User: The target is a DUF1330 domain-containing protein from Vibrio.

Target sequence: MYLFCRQSVQDYQVWQDFFRVSTVVYEEAGLILKNVWKGESNNVFIIFKVENVKVAKAFIKSPATEKHREKAGVLTNEMHFMEEI

Starting nanobody, numbered sequentially: QVQLVESGGGLVQAGDSLRLSCAASGLTLSDNAMGWFRQAPGREREFVASILNDRITNYGTDSVKGRFAISRDNAKNTMYLQMNSLKPEDTAVYYCAALDLSGPEGWKFYWGQGTQVTVSS

This is the structural model for those sequences.
């Protein structure tokens, strides 16, 4: 099980600071960073491996996590849970 | 009031080691995420390492991962960065950072003021 995220961000450097420190928190919540890409027009693309879907869904939907994305300057956030076919 | 104070920077020769310290007040490190960043003149700030509890660590690049080690001493409320085999390209201001996970209004990010590391050839 994987989680794909596409985010548009206001400031890439601010986003990267928040994101990089936060990866250890994501790992504790069962979201293991696999890849991150800087795209065009301040888009970032992220793939996590998901170790526990129920825990991961609760974590990403929590009010604290939503506020963290706002403080990191995330303007739009698109997320898809995915299986390899 | 949260304060993060870096120390241990200085001028060293290529191949030397240094240990940076980040002492925290107003925030308990054992409950939160911590990290190190660096910024060289004319360059963007670069992620070096982060830690949550004693088991979860991440590093910015393979070059750093092989030479640098992040750790903390919860009794002293202090985070460390052990830097080995230093190279001139490691010359930068090093900043500690903390992500306070306990706030009712979401996570708060704090910066230290930085400590200069200069590696001469």
């Amino acid at each position: 099980m994987y989680l794909f995220c596409r985010q548009s961000v206001q400031d890439y450097q601010v986003w990267q600071d928040f994101f990089r420190v936060s990866t250890v928190v994501y790992e504790e919540a069962g979201l293991i960073l696999k890849n991150v890409w800087k795209g065009e027009s301040n888009n970032v693309f992220i793939i996590f491996k998901v170790e526990n879907v129920k825990v991961a869904k609760a974590f990403i939907k929590s009010p604290a996590t939503e506020k963290h994305r706002e403080k990191a300057g995330v303007l739009t956030n698109e997320m898809h849970f995915m299986e390899e076919i | 009031q949260v304060q993060l104070v870096e120390s241990g920077g200085g001028l060293v020769q290529a191949g030397d080691s240094l240990r940076l310290s980040c002492a925290a007040s107003g925030l308990t490190l054992s409950d939160n995420a911590m990290g190190w960043f660096r910024q060289a003149p004319g360059r963007e700030r670069e992620f070096v390492a982060s830690i949550l509890n004693d088991r979860i660590t991440n590093y910015g690049t393979d070059s750093v991962k092989g030479r640098f080690a992040i750790s903390r001493d919860n009794a002293k409320n202090t985070m460390y960065l052990q830097m080995n085999s230093l190279k001139p390209e490691d010359t930068a201001v090093y900043y500690c950072a903390a992500l306070d996970l306990s706030g009712p209004e979401g996570w708060k990010f704090y910066w230290g003021q930085g400590t200069q590391v200069t590696v001469s050839s």

Reply: All structures and binding effects here come from computational prediction, not from laboratory measurement.

User: How would you characterise the impact of the binder changes I56V and L99R on the bound state?

Reply: It is predicted to be strongly destabilised, so the starting design remains the baseline. I56 in CDR2 lies against target V24, E27 and E28, and L99 in CDR3 against target V21, S22 and H68. The variant has no reliable pose, but arginine may be a poor fit for that largely nonpolar pocket.

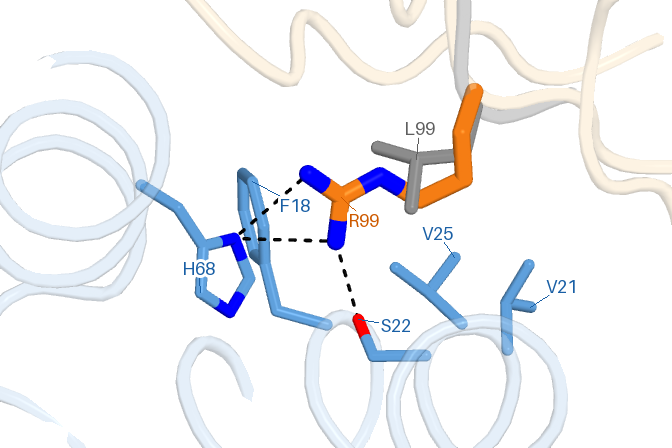
L99R beside target F18, V21, S22, V25 and H68, with the old side chain gray, the new one orange and target residues blue. Each close-up shows one of several predicted models, with close polar atoms joined by dashes; only those that persist from model to model count as bonds in the text.

User: Do M34P, L52A and I56V cost us anything in binding?

Reply: Yes, much predicted binding is lost, and no dependable pose emerges. L52 in CDR2 covers target V24, V25 and E28, so trimming it along with I56 probably removes hydrophobic packing. M34 in CDR1 only grazes target V21, though proline could distort its strand.

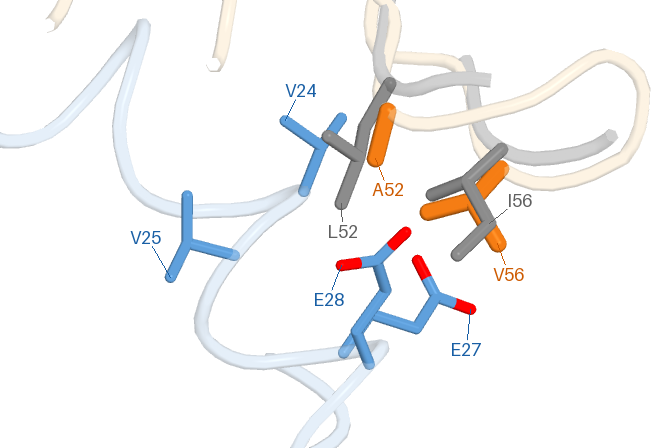
I56V and L52A with target V24, V25, E27 and E28.

User: Is the S50D, L52I, N53R variant a gain, a loss or neutral?

Reply: A large predicted loss, with the pose left uncertain. All three sit in CDR2. S50 lies close to target V21 and V24, where burying a charge could be costly, although the other changes may contribute.

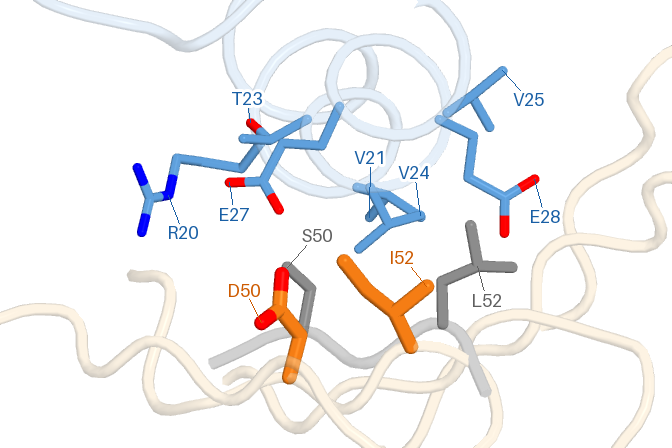
L52I and S50D with target R20, V21, T23, V24, V25, E27 and E28.

User: How do L52F and L101V affect the bound state?

Reply: It is essentially unaltered in the prediction, and the baseline stays. F52 covers target V24, V25 and E28 as leucine does, and V101 in CDR3 still meets target V25. Both positions seem to allow some variation in hydrophobic size.

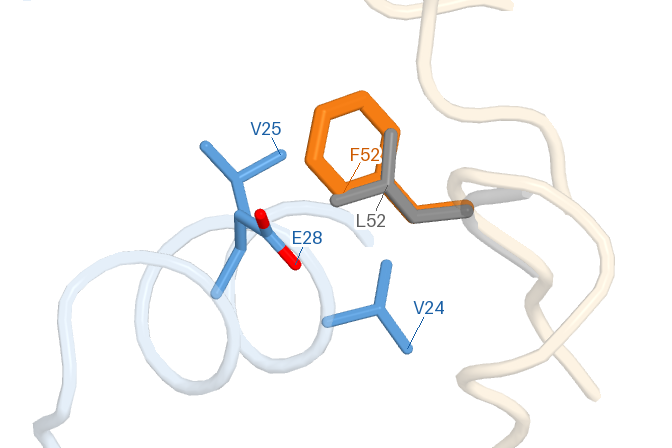
L52F with target V24, V25 and E28.

User: Is there a binding cost to N58Q, W107Q and K108N?

Reply: No, predicted binding improves, and this becomes the baseline. In CDR2, Q58 trades a hydrogen bond to target T23 for one to E27. In CDR3, W107 contacts target V25, Y26, F59, H68 and the K71 backbone region, whereas Q107 lies along K67, H68 and K71. N108 gains a hydrogen bond to target K71. Neutral polar groups plausibly suit this lysine-rich patch, but the credit cannot be divided.

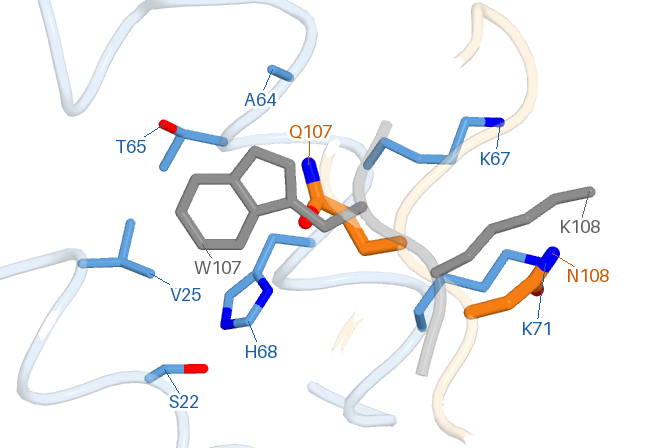
W107Q and K108N with target S22, V25, A64, T65, K67, H68 and K71.

User: How would you label L99T with F109Y?

Reply: A large predicted loss. L99 now rests on target F18 and H68, while the shorter threonine only brushes V21 and S22. In CDR3, Y109 keeps target D17 and F18 but loses V21, and binder Q107 slips off target K67 and K71. Poorer hydrophobic filling is a likely cause.

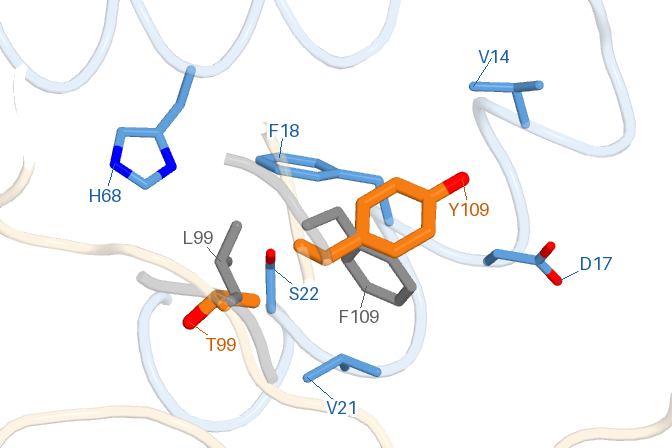
F109Y and L99T with target V14, D17, F18, V21, S22 and H68.

User: What do M34L, S50T and Q58N do to the bound state?

Reply: They are predicted to stabilise it, and all three enter the baseline. T50 keeps serine's packing on target V21 and V24 and adds a hydrogen bond to the V21 backbone. Threonine's methyl and hydroxyl could serve both roles. N58 bonds to target T23 again in place of E27, and L34, like methionine, hardly reaches the target.

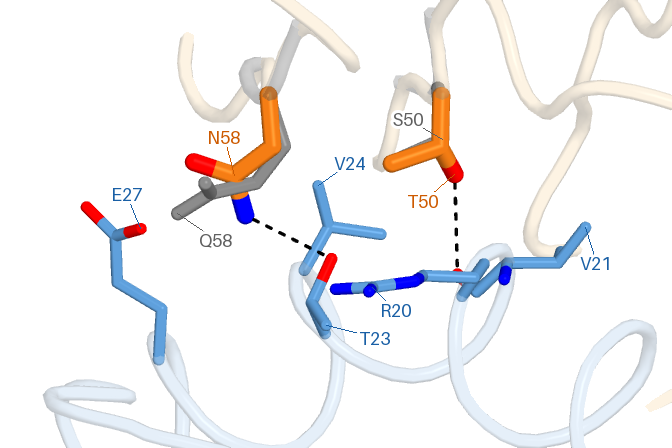
S50T and Q58N with target R20, V21, T23, V24 and E27.

User: Do L29F, T50S and I56T cost any binding?

Reply: Yes, the predicted loss is large, with no trustworthy pose. T50S and I56T each strip nonpolar surface from beside target V24, which may explain it. L29 in CDR1 has no steady target contact, so any effect there is probably indirect.

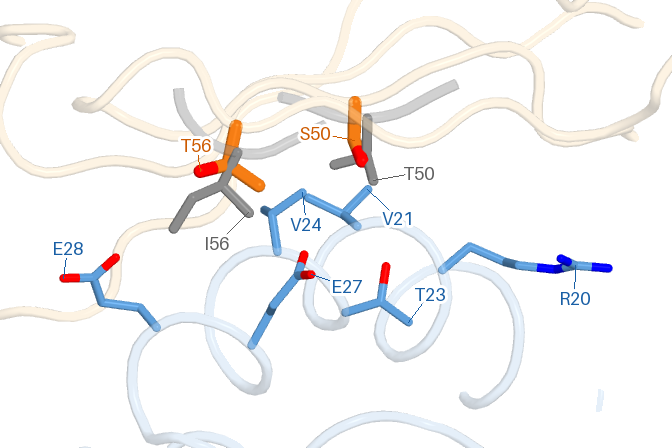
T50S and I56T with target R20, V21, T23, V24, E27 and E28.

User: Gain, loss or neutral for N58E and F109L?

Reply: Neutral in the prediction, so neither is kept. E58 loses the hydrogen bond to target T23 and puts a negative charge near E27. L109 holds target D17 and F18 but gives up V21, which binder L99 picks up. Opposing effects could be cancelling.

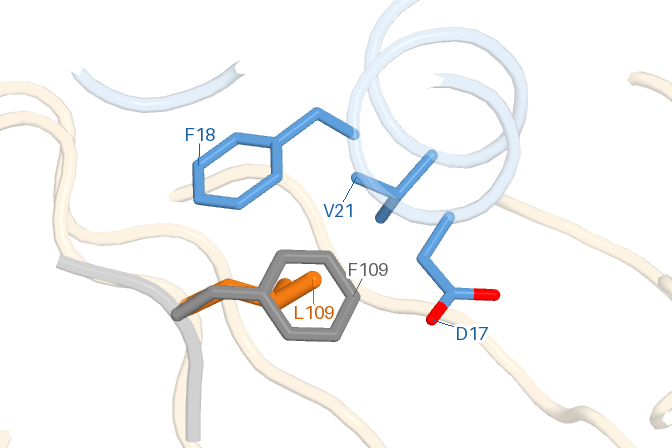
F109L with target D17, F18 and V21.

User: How would you characterise the bound state with L34F and F109Y?

Reply: Strongly destabilised, by prediction. The contacts do not explain it: Y109 retains target D17, F18 and V21 and adds a hydrogen bond to the D17 backbone, while F34 remains marginal to the interface. The larger F34 might strain the nanobody's core, though Y109 has now appeared in two losing designs.

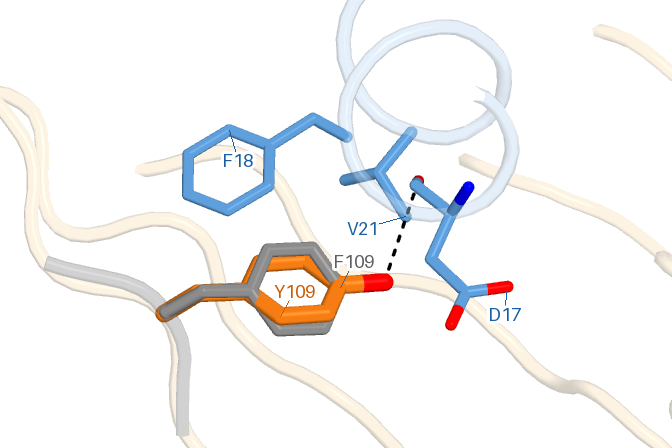
F109Y with target D17, F18 and V21.

User: Do we give up any binding with D31T, N58E and F109L?

Reply: No, predicted binding holds, and the baseline is unchanged. Position 31 in CDR1 makes no lasting target contact with either side chain. E58 again sits near the like charge of target E27, and L109 again covers D17 and F18, so D31T appears to add little.

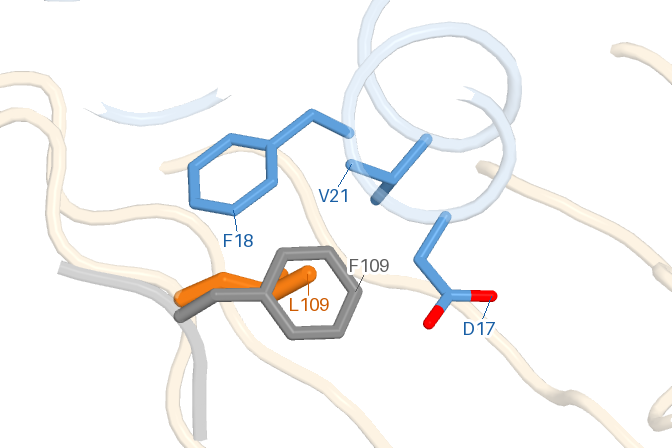
F109L with target D17, F18 and V21.

User: Which label fits T50F, L101I and G106W?

Reply: A large predicted loss, without a credible pose. Phenylalanine cannot make T50's hydrogen bond and may crowd target V21 and V24. Tryptophan adds great bulk to CDR3, where G106 skims target K67 and K71. L101I, next to target V25, is milder chemically.

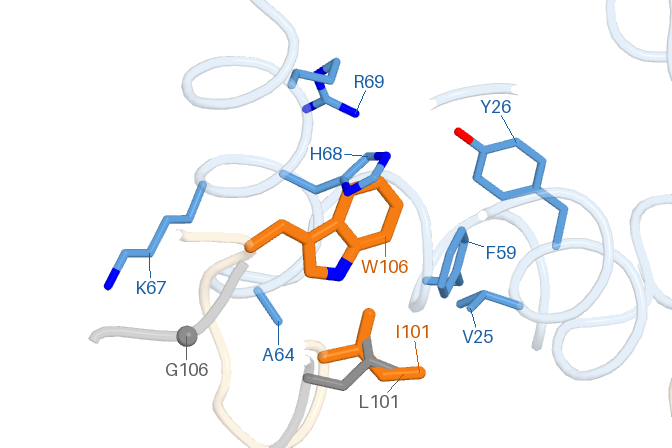
G106W and L101I, laid onto the baseline's pose, with target V25, Y26, F59, A64, K67, H68 and R69.

User: What is the impact of L99F, E105S and G106R on the bound state?

Reply: It is predicted to be much less stable. F99 keeps target F18 and reaches H68, but S105 and R106 hardly engage the target. Binder L101 leaves target V25, and Q107 loses its hydrogen bond to target H68 and its contact with K71. CDR3 may be settling less well, perhaps because it loses a flexible glycine.

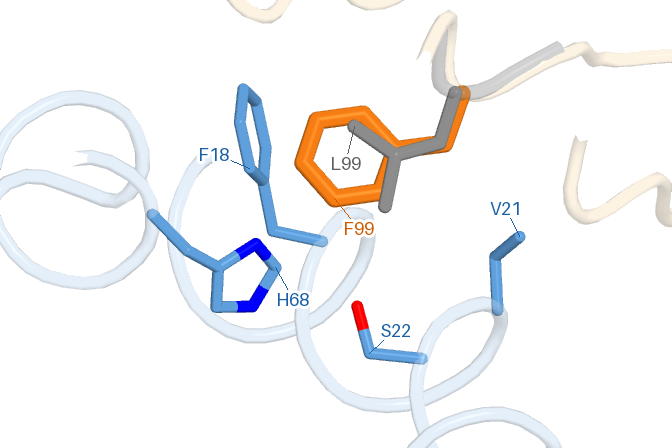
L99F with target F18, V21, S22 and H68.

User: Do T50I, L52F and N108P cost us binding?

Reply: Yes, a great deal in the prediction, and the pose is unresolved. Isoleucine cannot make T50's hydrogen bond to target V21, nor proline N108's to target K71. Since L52F is tolerated in an earlier design, these two are the likelier causes.

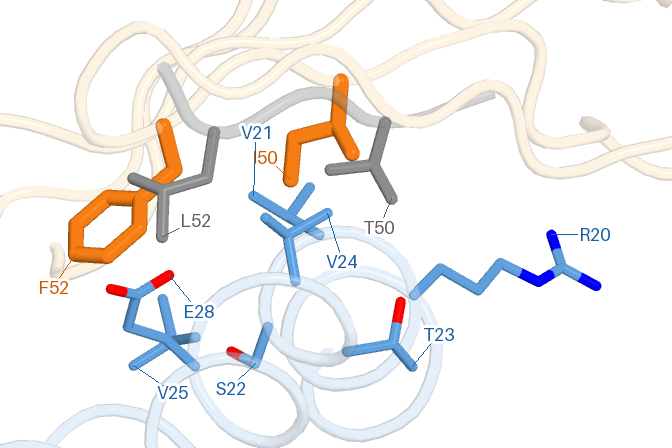
T50I and L52F with target R20, V21, S22, T23, V24, V25 and E28.

User: Is T50S, I56V and Q107W a gain, a loss or neutral?

Reply: A predicted loss. S50 keeps target V24 but loses both packing and hydrogen bonding to V21, and V56 no longer reaches target E28. W107 gains target V25 and F59 but gives up packing on K67 and K71 and the hydrogen bond to H68. The larger ring apparently does not make up for these losses.

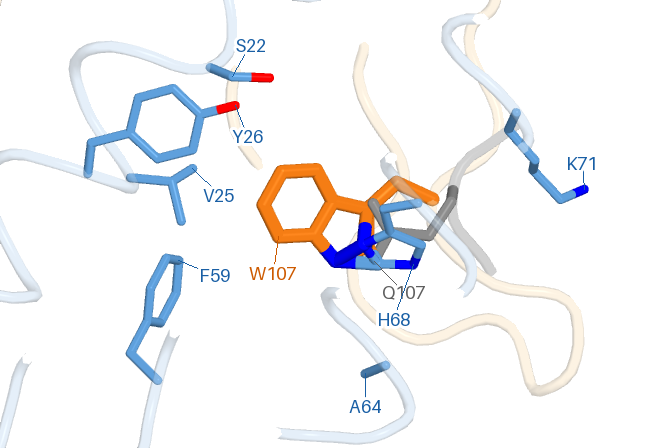
Q107W with target S22, V25, Y26, F59, A64, H68 and K71.

User: How does the bound state respond to L29V and F109L?

Reply: It is predicted to be stabilised, making this the baseline. L109 keeps target D17 and F18 and releases V21, while binder F37 gains target R20 and binder L99 regains target H68. V29 stays off the interface. The neutral F109L designs both carry N58E, which may mask a benefit from leucine, but L29V could also help indirectly.

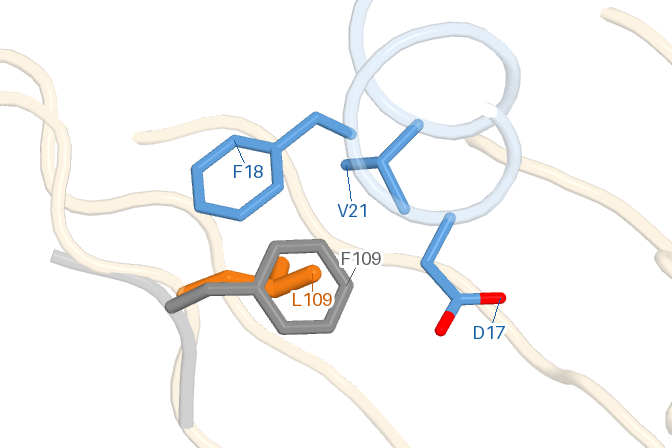
F109L with target D17, F18 and V21.

User: Is any binding lost with A33R, T50S and L109Q?

Reply: Yes, the predicted drop is large, and no convincing pose forms. A33 in CDR1 sits just off target V21, V24 and V25, an unpromising place for a long, charged arginine. The other changes remove nonpolar surface beside target V21 and F18.

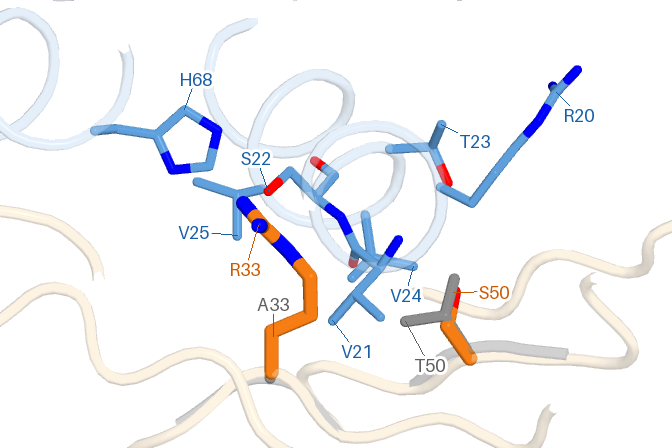
A33R and T50S, laid onto the baseline's pose, with target R20, V21, S22, T23, V24, V25 and H68.

User: How would you label N58F with L109F?

Reply: A large predicted loss. The pose shifts: F58 has no stable contact where asparagine bonds to target T23, and F109 keeps only target D17. Binder F37, R45 and I56 lose packing on target R20, Q13 and V24, respectively. Earlier baselines accommodate F109, which points toward N58F.

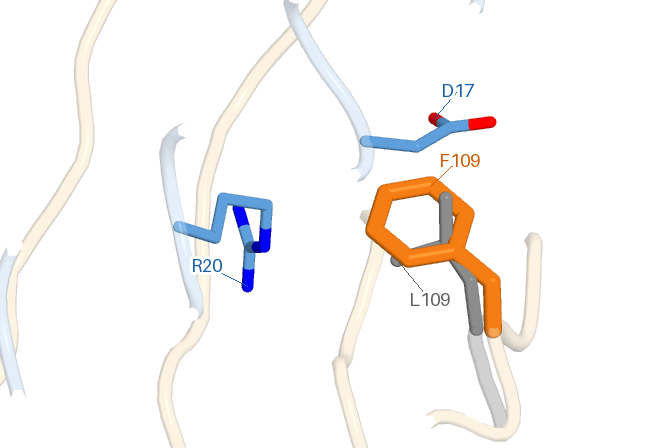
L109F, with the baseline binder laid onto the new pose, beside target D17 and R20.

User: How would you characterise the impact of I51Y, L99H and Q107M?

Reply: The bound state is strongly destabilised in the prediction. H99 forms hydrogen bonds to target S22 and the F18 backbone but leaves H68. M107 retains only packing on target H68, and Y51 in CDR2, like isoleucine, just skirts target V24. The new bonds may not repay burying a polar ring and losing glutamine's contacts.

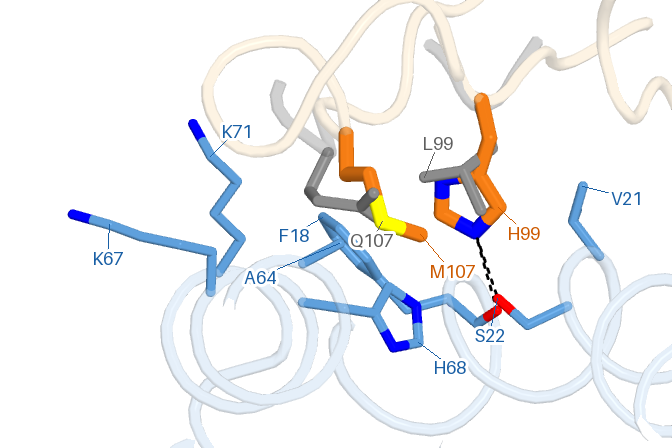
L99H and Q107M with target F18, V21, S22, A64, K67, H68 and K71.

User: Which design is best overall?

Reply: The one carrying L29V, M34L, S50T, W107Q, K108N and F109L, with N58 restored. It is predicted to bind far better than the start, with a confidently modelled interface.

Its sequence: QVQLVESGGGLVQAGDSLRLSCAASGLTVSDNALGWFRQAPGREREFVATILNDRITNYGTDSVKGRFAISRDNAKNTMYLQMNSLKPEDTAVYYCAALDLSGPEGQNLYWGQGTQVTVSS

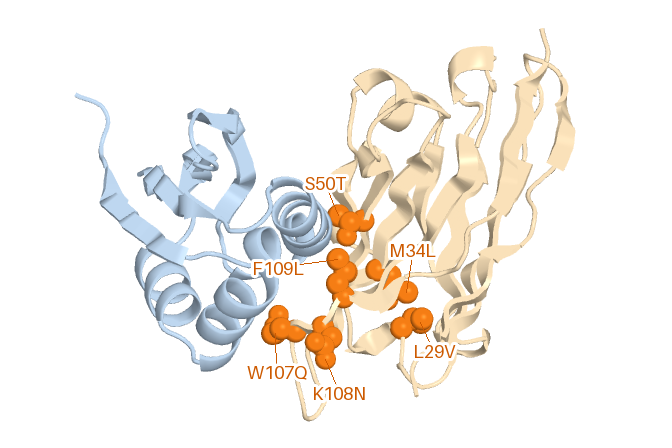
The final complex, with the target pale blue, the binder pale orange and side chains that differ from the start as orange spheres.

User: What does this target want from a binder?

Reply: The predictions favor hydrophobic cover for the helical face bearing target F18, V21, V24 and V25. That means leucine at binder 99 and 109, isoleucine at 56, leucine or phenylalanine at 52, and leucine or valine at 101. Framework F37, F47 and W111 pack around target D17, R20 and V21, while binder R45 forms a salt bridge with target D17.

They also favor neutral hydrogen-bonding side chains: binder T50 for the target V21 backbone, N58 for target T23, and Q107 and N108 for target H68 and K71.

Designs fare worse with charge or bulk at binder 33, 50 or 106, smaller residues at 56, an aromatic at 58, replacements for L99, or tyrosine or glutamine at 109. Because these changes always come in groups, each caution is an inference.